# Nanobody substitutions against a Brevundimonas DUF5666 protein

A glutamine on a β-strand of the target was the meeting point for side chains from the starting nanobody's CDR1, CDR2, CDR3 and framework. The target was a DUF5666 domain-containing protein from an unclassified Brevundimonas, and the sequence used may be one domain of it. All structures and binding effects described here were computed, not measured.

Target sequence: MTLRFGPAAFAFGAVAVVATAAAAHHGWSSYDAERTMRPTAQVIESSWGSPHGAIVIAIDGQRWDVVLAPVTRMQTRGLAQADIAVGRTVTVEGYPRRDGTREIRAERIIAGDKTVELR

Starting nanobody (VHH): QVQLVESGGGVVQPGRSLRLSCAASGSTSSIILMGWYRQAPGKQRELVASIIISDGSTNYADSVKGRFTISRDNSKNTMYLQMNSLKPEDTAVYYCYALALRSATPGYQSLDIYWGQGTQVTVSS

This is the structural model for those sequences.
Amino acid sequence: MTLRFGPAAFAFGAVAVVATAAAAHHGWSSYDAERTMRPTAQVIESSWGSPHGAIVIAIDGQRWDVVLAPVTRMQTRGLAQADIAVGRTVTVEGYPRRDGTREIRAERIIAGDKTVELR
Amino acid sequence: QVQLVESGGGVVQPGRSLRLSCAASGSTSSIILMGWYRQAPGKQRELVASIIISDGSTNYADSVKGRFTISRDNSKNTMYLQMNSLKPEDTAVYYCYALALRSATPGYQSLDIYWGQGTQVTVSS
Repeated sequence: MTLRFGPAAFAFGAVAVVATAAAAHHGWSSYDAERTMRPTAQVIESSWGSPHGAIVIAIDGQRWDVVLAPVTRMQTRGLAQADIAVGRTVTVEGYPRRDGTREIRAERIIAGDKTVELR
Repeated sequence: QVQLVESGGGVVQPGRSLRLSCAASGSTSSIILMGWYRQAPGKQRELVASIIISDGSTNYADSVKGRFTISRDNSKNTMYLQMNSLKPEDTAVYYCYALALRSATPGYQSLDIYWGQGTQVTVSS
């Protein structure tokens, strides 16, 4: 196995993933609230739109989808689009999918000196 | 496309220093962040340090704060990781990586991730 180019295989995979549109989102019950996750990670994809904001973060080099909140709620609570721009480091506190999908539904997000409640 | 080439790895005794380099070439104007991951045997790959190209701001893993310093030579498209006070726990393959802007529209942004080949750092007596 040639580990020196293991990450290089993801370069062509990243191109293919960008074509994917809206994520199918579930109610809070499809997430495991007893397994709170609080990663601090880099934003590699950021969507600021309807029906809710979303980011993708890189945890240990792996993509994790993060479901945020409707833009109106986030703005009212002090989160700006620039706070979750790609390249920013954020901390997300939330719950993973019960089915093991690499997806977090965020209860709150910490960006810079802001903590924004999302629920 | 972006190509990343690391250098500077090796075998050193505990308490010593090493300096890793990562030279970027190709479509480098799209790079917005560079950094280092490491992967020890049997462990997951972890973020070590990163630097934002536009303003030079840095981020470090807690395990390396105060010992490692990431920096960049703007004139050479080269990023460095100065690793001081090395410990056996720092033994890993170190991968340079870069985040390059792929798409930026009013409501959507995405990055491509590029990786170097990795360079071995071994800290042992």

Numbering runs sequentially along each chain and follows no antibody scheme. The glutamine, target Q42, hydrogen-bonded to binder S50 and Y97, while binder L33 and L47 lay against it. Nearby, the CDR3 backbone at G107, Q109 and L111 paired with the target backbone at W48, S46 and I44, respectively. Each step altered the current lead, which at first was this starting design, and was compared with it.

## Step 1: S50N

S50 in CDR2, which hydrogen-bonded to target Q42, became asparagine. Predicted binding was reduced, and the starting design remained the current lead. The model could not place the variant reliably, so its contacts were unknown. The longer amide may have fitted poorly where a short hydroxyl already reached its partner.

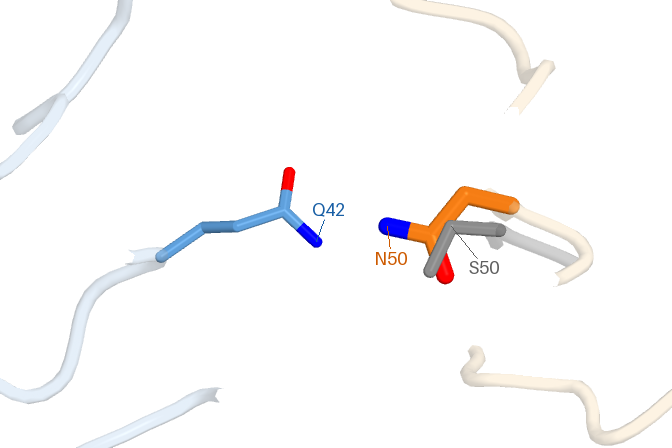
S50N beside target Q42, with the old side chain in gray, the new one in orange and the target in blue. Only one of the repeated predictions is pictured each time, with dashes for its possible hydrogen bonds; a bond that most other predictions lack is treated as absent in the text.

## Step 2: N59Y

Tyrosine replaced N59, a CDR2 residue that hydrogen-bonded to target T89. The variant ranked better and became the current lead. The ring rested against target T89, and the binder shifted so that its R45 made a backbone hydrogen bond to target D60 and its L99 met target Q42. A broad packing surface probably suited this spot better than a small amide, though the repositioning may also have contributed.

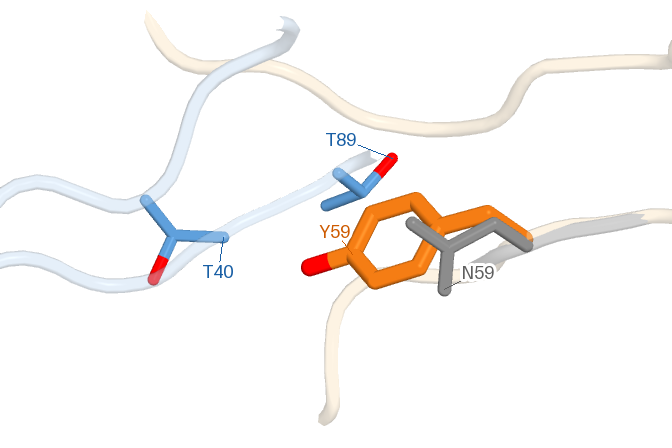
N59Y near target T40 and T89, with the old binder laid onto the new pose.

## Step 3: Y108H

In CDR3, Y108 hydrogen-bonded to target E45 before its substitution with histidine. Computed binding went down, so the tyrosine stayed. In a shifted pose, the histidine lay against target S47 and made no bond to E45. Its smaller, more polar ring may have covered the strand less well, but this step alone could not separate that from the lost bond.

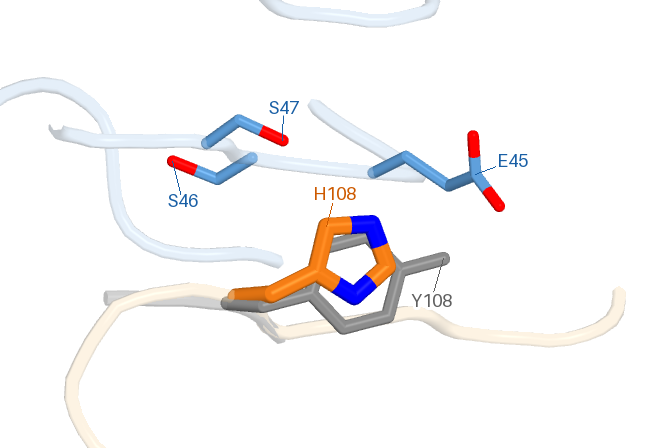
Y108H with target E45, S46 and S47.

## Step 4: L111A

L111 in CDR3 paired with the backbone of target I44 and leaned on target V86. Trimming it to alanine improved predicted binding, and L111A joined N59Y in the current lead. The backbone bond survived without the side-chain contact. As the pose adjusted, binder Y108 settled against target E45 and binder L99 left target Q42. A smaller side chain plausibly let CDR3 sit more comfortably along the strand.

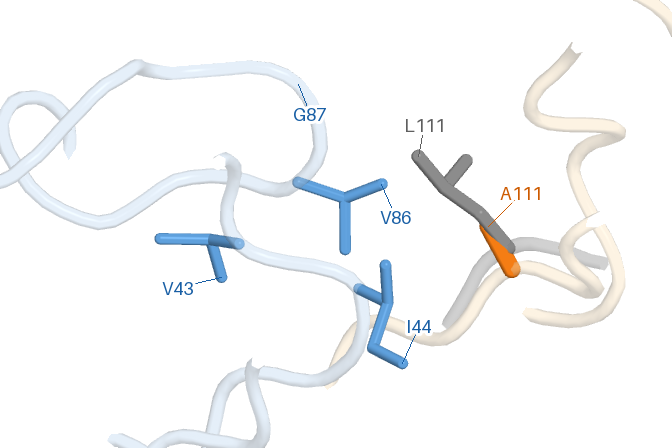
L111A among target V43, I44, V86 and G87.

## Step 5: I32V+G107H+Q109I

This step combined I32V in CDR1 with G107H and Q109I in CDR3. Binder I32 had touched target V86, while G107 and Q109 paired with the backbone of target W48 and S46. Binder Q109 also lay across target A85 and V86 and hydrogen-bonded to the latter's backbone.

The combination ranked far worse and was dropped. Both backbone pairings held, but binder V32 only grazed target V86, and I109 lacked the hydrogen bond to it. The shifted pose added hydrogen bonds from binder H107 and P106 to target W48 and Q81, and brought binder I52 against target R88. A looser hold around target V86 may have outweighed these gains, although no substitution was tested alone.

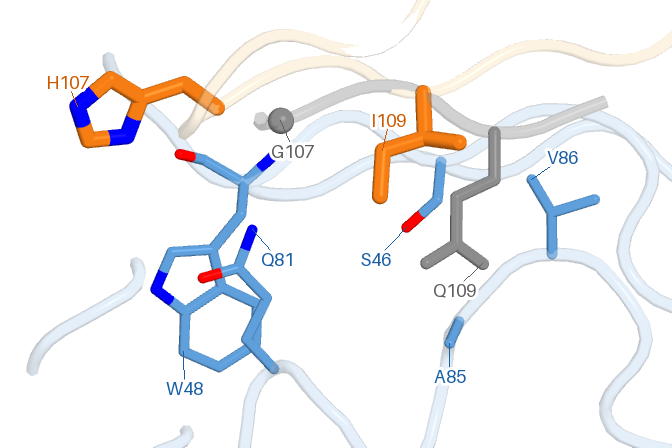
Q109I and G107H with target S46, W48, Q81, A85 and V86.

## Step 6: Y97W

Y97 in CDR3, a hydrogen-bond partner of target Q42, was exchanged for tryptophan. By the model, this variant was less likely to bind, and it was set aside. The indole pressed against target Q42 without bonding to it, which suggested that extra aromatic surface could not replace a well-placed hydroxyl.

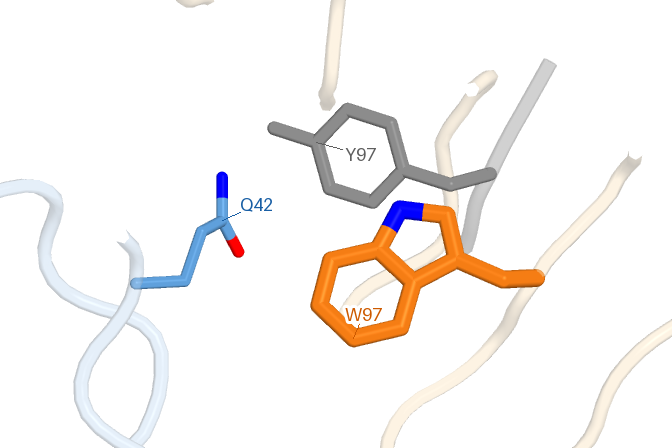
Y97W next to target Q42.

## Step 7: Y59W+Y97A+Y108N

Binder tyrosines 59, 97 and 108 became tryptophan, alanine and asparagine. The first had rested on target T89, the second had bonded to target Q42, and the third had bonded to target E45 while covering E45 and S47.

Computed binding fell sharply, and the current lead was retained. Binder W59 spread over target T40 and T89, N108 hydrogen-bonded to target S47, and binder R102 gained a salt bridge to target E45. Binder A97 made no lasting contact. Losing the Q42 bond and the ring at binder position 108 could both have mattered, in unknown proportions.

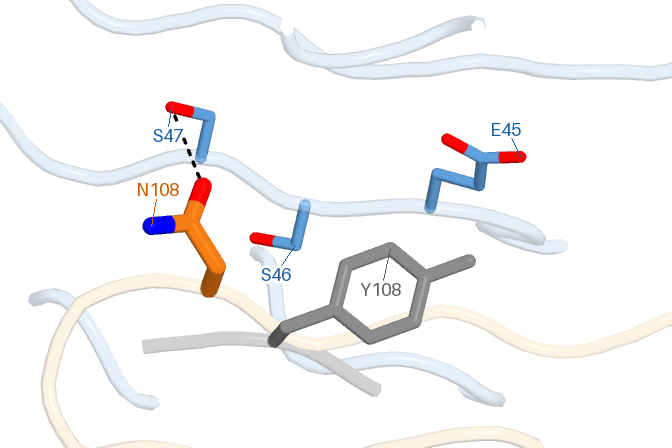
Y108N with target E45, S46 and S47.

## Step 8: A111F

Phenylalanine took the place of CDR3 residue A111, whose contact was its backbone pairing with target I44. Predicted binding was greatly reduced, so alanine was kept. No dependable pose emerged. Given the earlier gain from shortening leucine, a likely explanation was that the bulky ring left the two backbones too little room to pair.

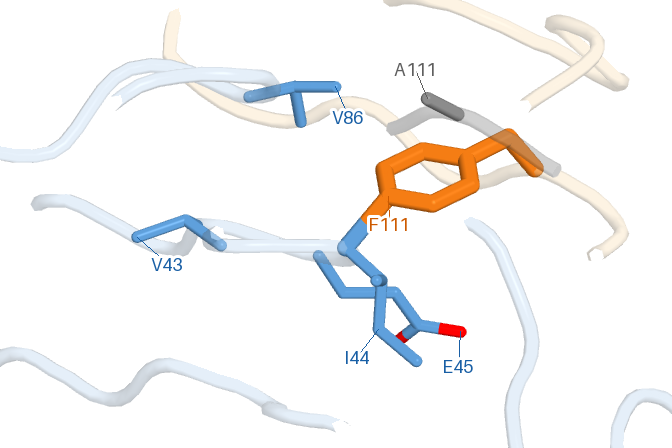
A111F near target V43, I44, E45 and V86.

## Step 9: L33W

L33 in CDR1, which sat against target Q42 and G87, was enlarged to tryptophan. This design ranked far worse and was discarded. The tryptophan still touched target Q42 but no longer G87. The binder moved, bringing its W115 to target G61 while its Q44 and R45 lost target D60 and its L47 lost target Q42. The large ring seemed to have levered the framework away from its contacts.

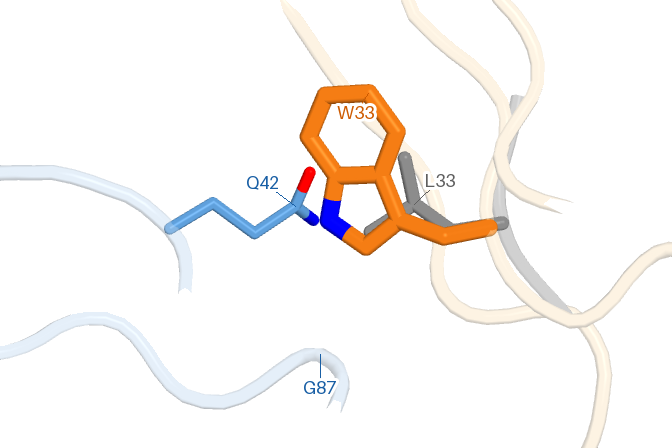
L33W near target Q42 and G87, with the old binder laid onto the new pose.

## Step 10: Y108F

Y108F removed the hydroxyl from the CDR3 tyrosine that bonded to target E45 and lay over E45 and S47. Predicted binding was essentially unchanged, and the current lead kept its tyrosine. Phenylalanine covered the same target residues without the hydrogen bond. That bond therefore appeared dispensable, and histidine had more likely suffered from its ring size or polarity.

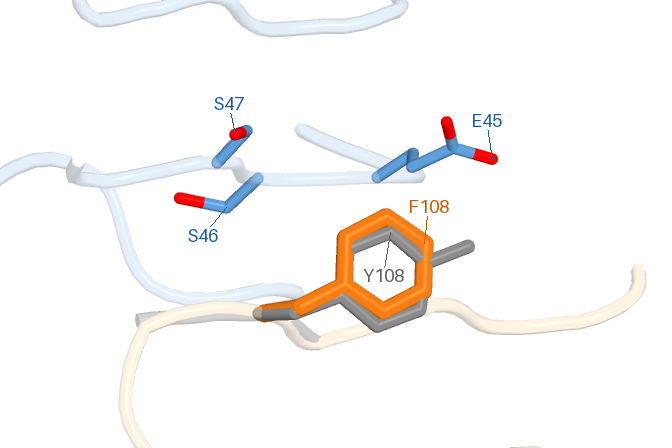
Y108F with target E45, S46 and S47, the old binder superimposed on the new pose.

## Step 11: L33I

Binder L33, in contact with target Q42 and G87, was swapped for its isomer isoleucine. Computed binding went down, and the substitution was not kept. Isoleucine touched the same target residues, so the contacts did not explain the loss. Branching closer to the backbone may have been awkward here.

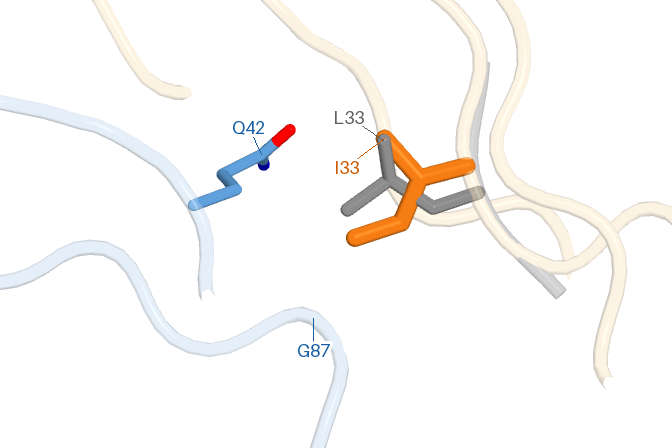
L33I beside target Q42 and G87.

## Step 12: Y59Q+Q109M+S110N

Y59Q in CDR2 came together with Q109M and S110N in CDR3. Beforehand, Y59 rested on target T89 and S110 on target E45, while Q109 bonded to the backbone of target S46 and V86 and lay over A85 and V86.

The variant ranked worse and was not carried forward. Binder Q59 hydrogen-bonded to target T89, as the original asparagine had, and N110 still touched target E45. Binder M109 kept the strand pairing and packing but, lacking an amide, lost the bond to target V86. That loss or the missing ring at binder position 59 could have been responsible.

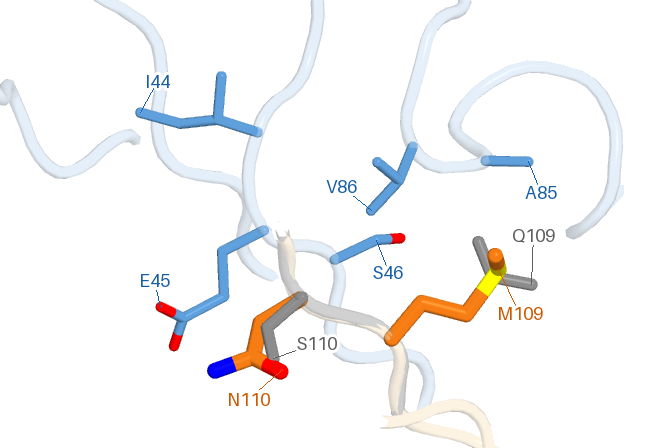
Q109M and S110N with target I44, E45, S46, A85 and V86.

## Step 13: I32Y

Tyrosine was introduced at I32, the CDR1 residue lying against target V86. The model judged the result less likely to bind, so isoleucine stayed. The tyrosine kept that contact and added a hydrogen bond to the backbone of target G87, leaving the decline unexplained by the contacts. Accommodating the larger ring may have cost more than the bond returned.

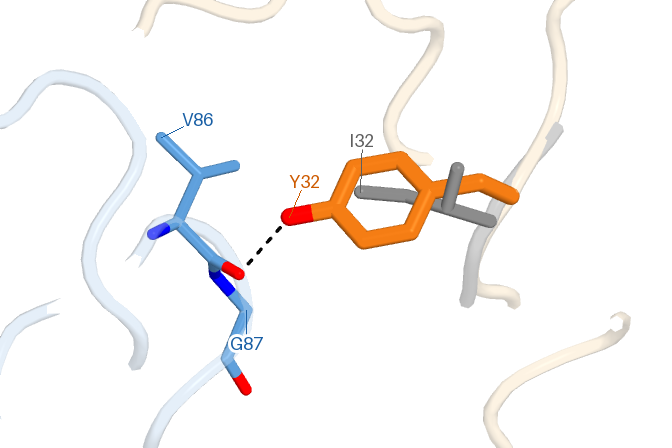
I32Y next to target V86 and G87.

## Step 14: R102I+Y108I+S110G

R102I, Y108I and S110G all fell within CDR3. Binder R102 had sat near the similarly charged target R63, Y108 had engaged target E45 and S47, and S110 had touched target E45.

Predicted binding dropped steeply, and none of these was kept. In the altered pose, binder I102 had no stable partner, I108 had moved to target V17, and G110 only brushed target I44, E45 and V86. Any relief of charge repulsion was probably outweighed by losing the aromatic ring, by glycine loosening the paired segment, or both.

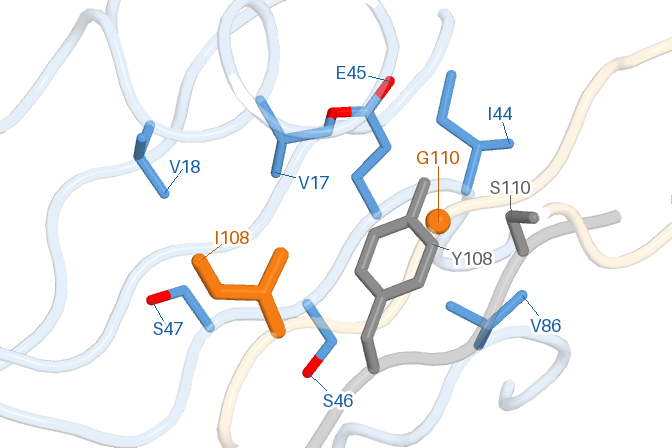
Y108I and S110G among target V17, V18, I44 to S47 and V86.

## Step 15: L33S+S110A+A111V

L33S in CDR1 was combined with S110A and A111V in CDR3. Binder L33 had touched target Q42 and G87, S110 had touched target E45, and A111 had paired with the backbone of target I44.

Computed binding went up, making this the current lead. Binder S33 hydrogen-bonded to target Q42, A110 stayed against target E45, and V111 kept the backbone pairing while nestling against target I44 and V86. Binder R102 gained a salt bridge to target E45, binder L99 moved from target I44 to Q42, and binder L47 left target Q42. Serine plausibly suited the glutamine's amide, and compact, strand-favoring valine may have filled space without crowding. Their individual contributions were not isolated.

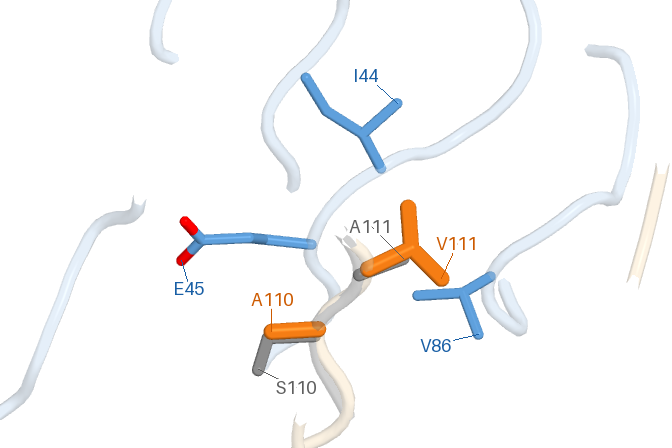
A111V and S110A with target I44, E45 and V86.

## The design with L33S+N59Y+S110A+L111V

The best design overall carried L33S+N59Y+S110A+L111V relative to the start. It ranked far better than the starting nanobody, and its interface was predicted with confidence.

Final sequence: QVQLVESGGGVVQPGRSLRLSCAASGSTSSIISMGWYRQAPGKQRELVASIIISDGSTYYADSVKGRFTISRDNSKNTMYLQMNSLKPEDTAVYYCYALALRSATPGYQAVDIYWGQGTQVTVSS

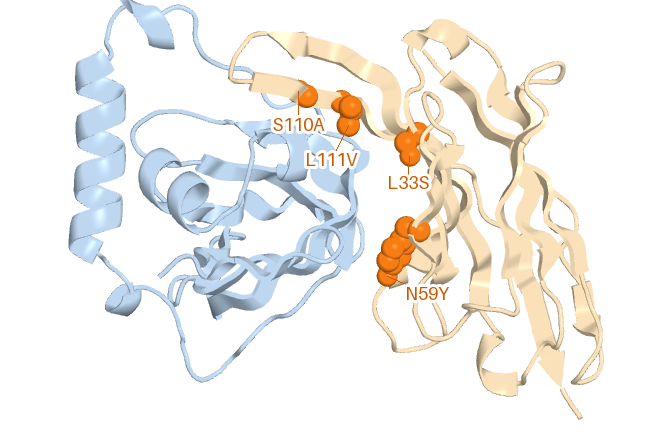
The whole final complex, with the target in pale blue, the binder in pale orange and side chains that differ from the start as orange spheres.

## What the predictions favored

The predictions favored a CDR3 that paired with the backbone of target I44, S46 and W48 through binder positions 111, 109 and 107. Along it, they preferred compact alanine or valine at 111 and tyrosine or phenylalanine at 108. Glutamine at 109 also bonded to the backbone of target V86, although it was only ever replaced in combinations.

Around target Q42, the best design presented hydroxyls from binder S33, S50 and Y97, with the evidence for S33 coming from a combined step. On the flanks, the model preferred binder I32 against target V86 and Y59 against target T89, with the framework remaining beside target D60.

The predictions argued most strongly against large aromatics at binder positions 33 and 111. They also disfavored tyrosine at 32, isoleucine at 33, histidine at 108, and trading the hydroxyls at 50 and 97 for larger groups.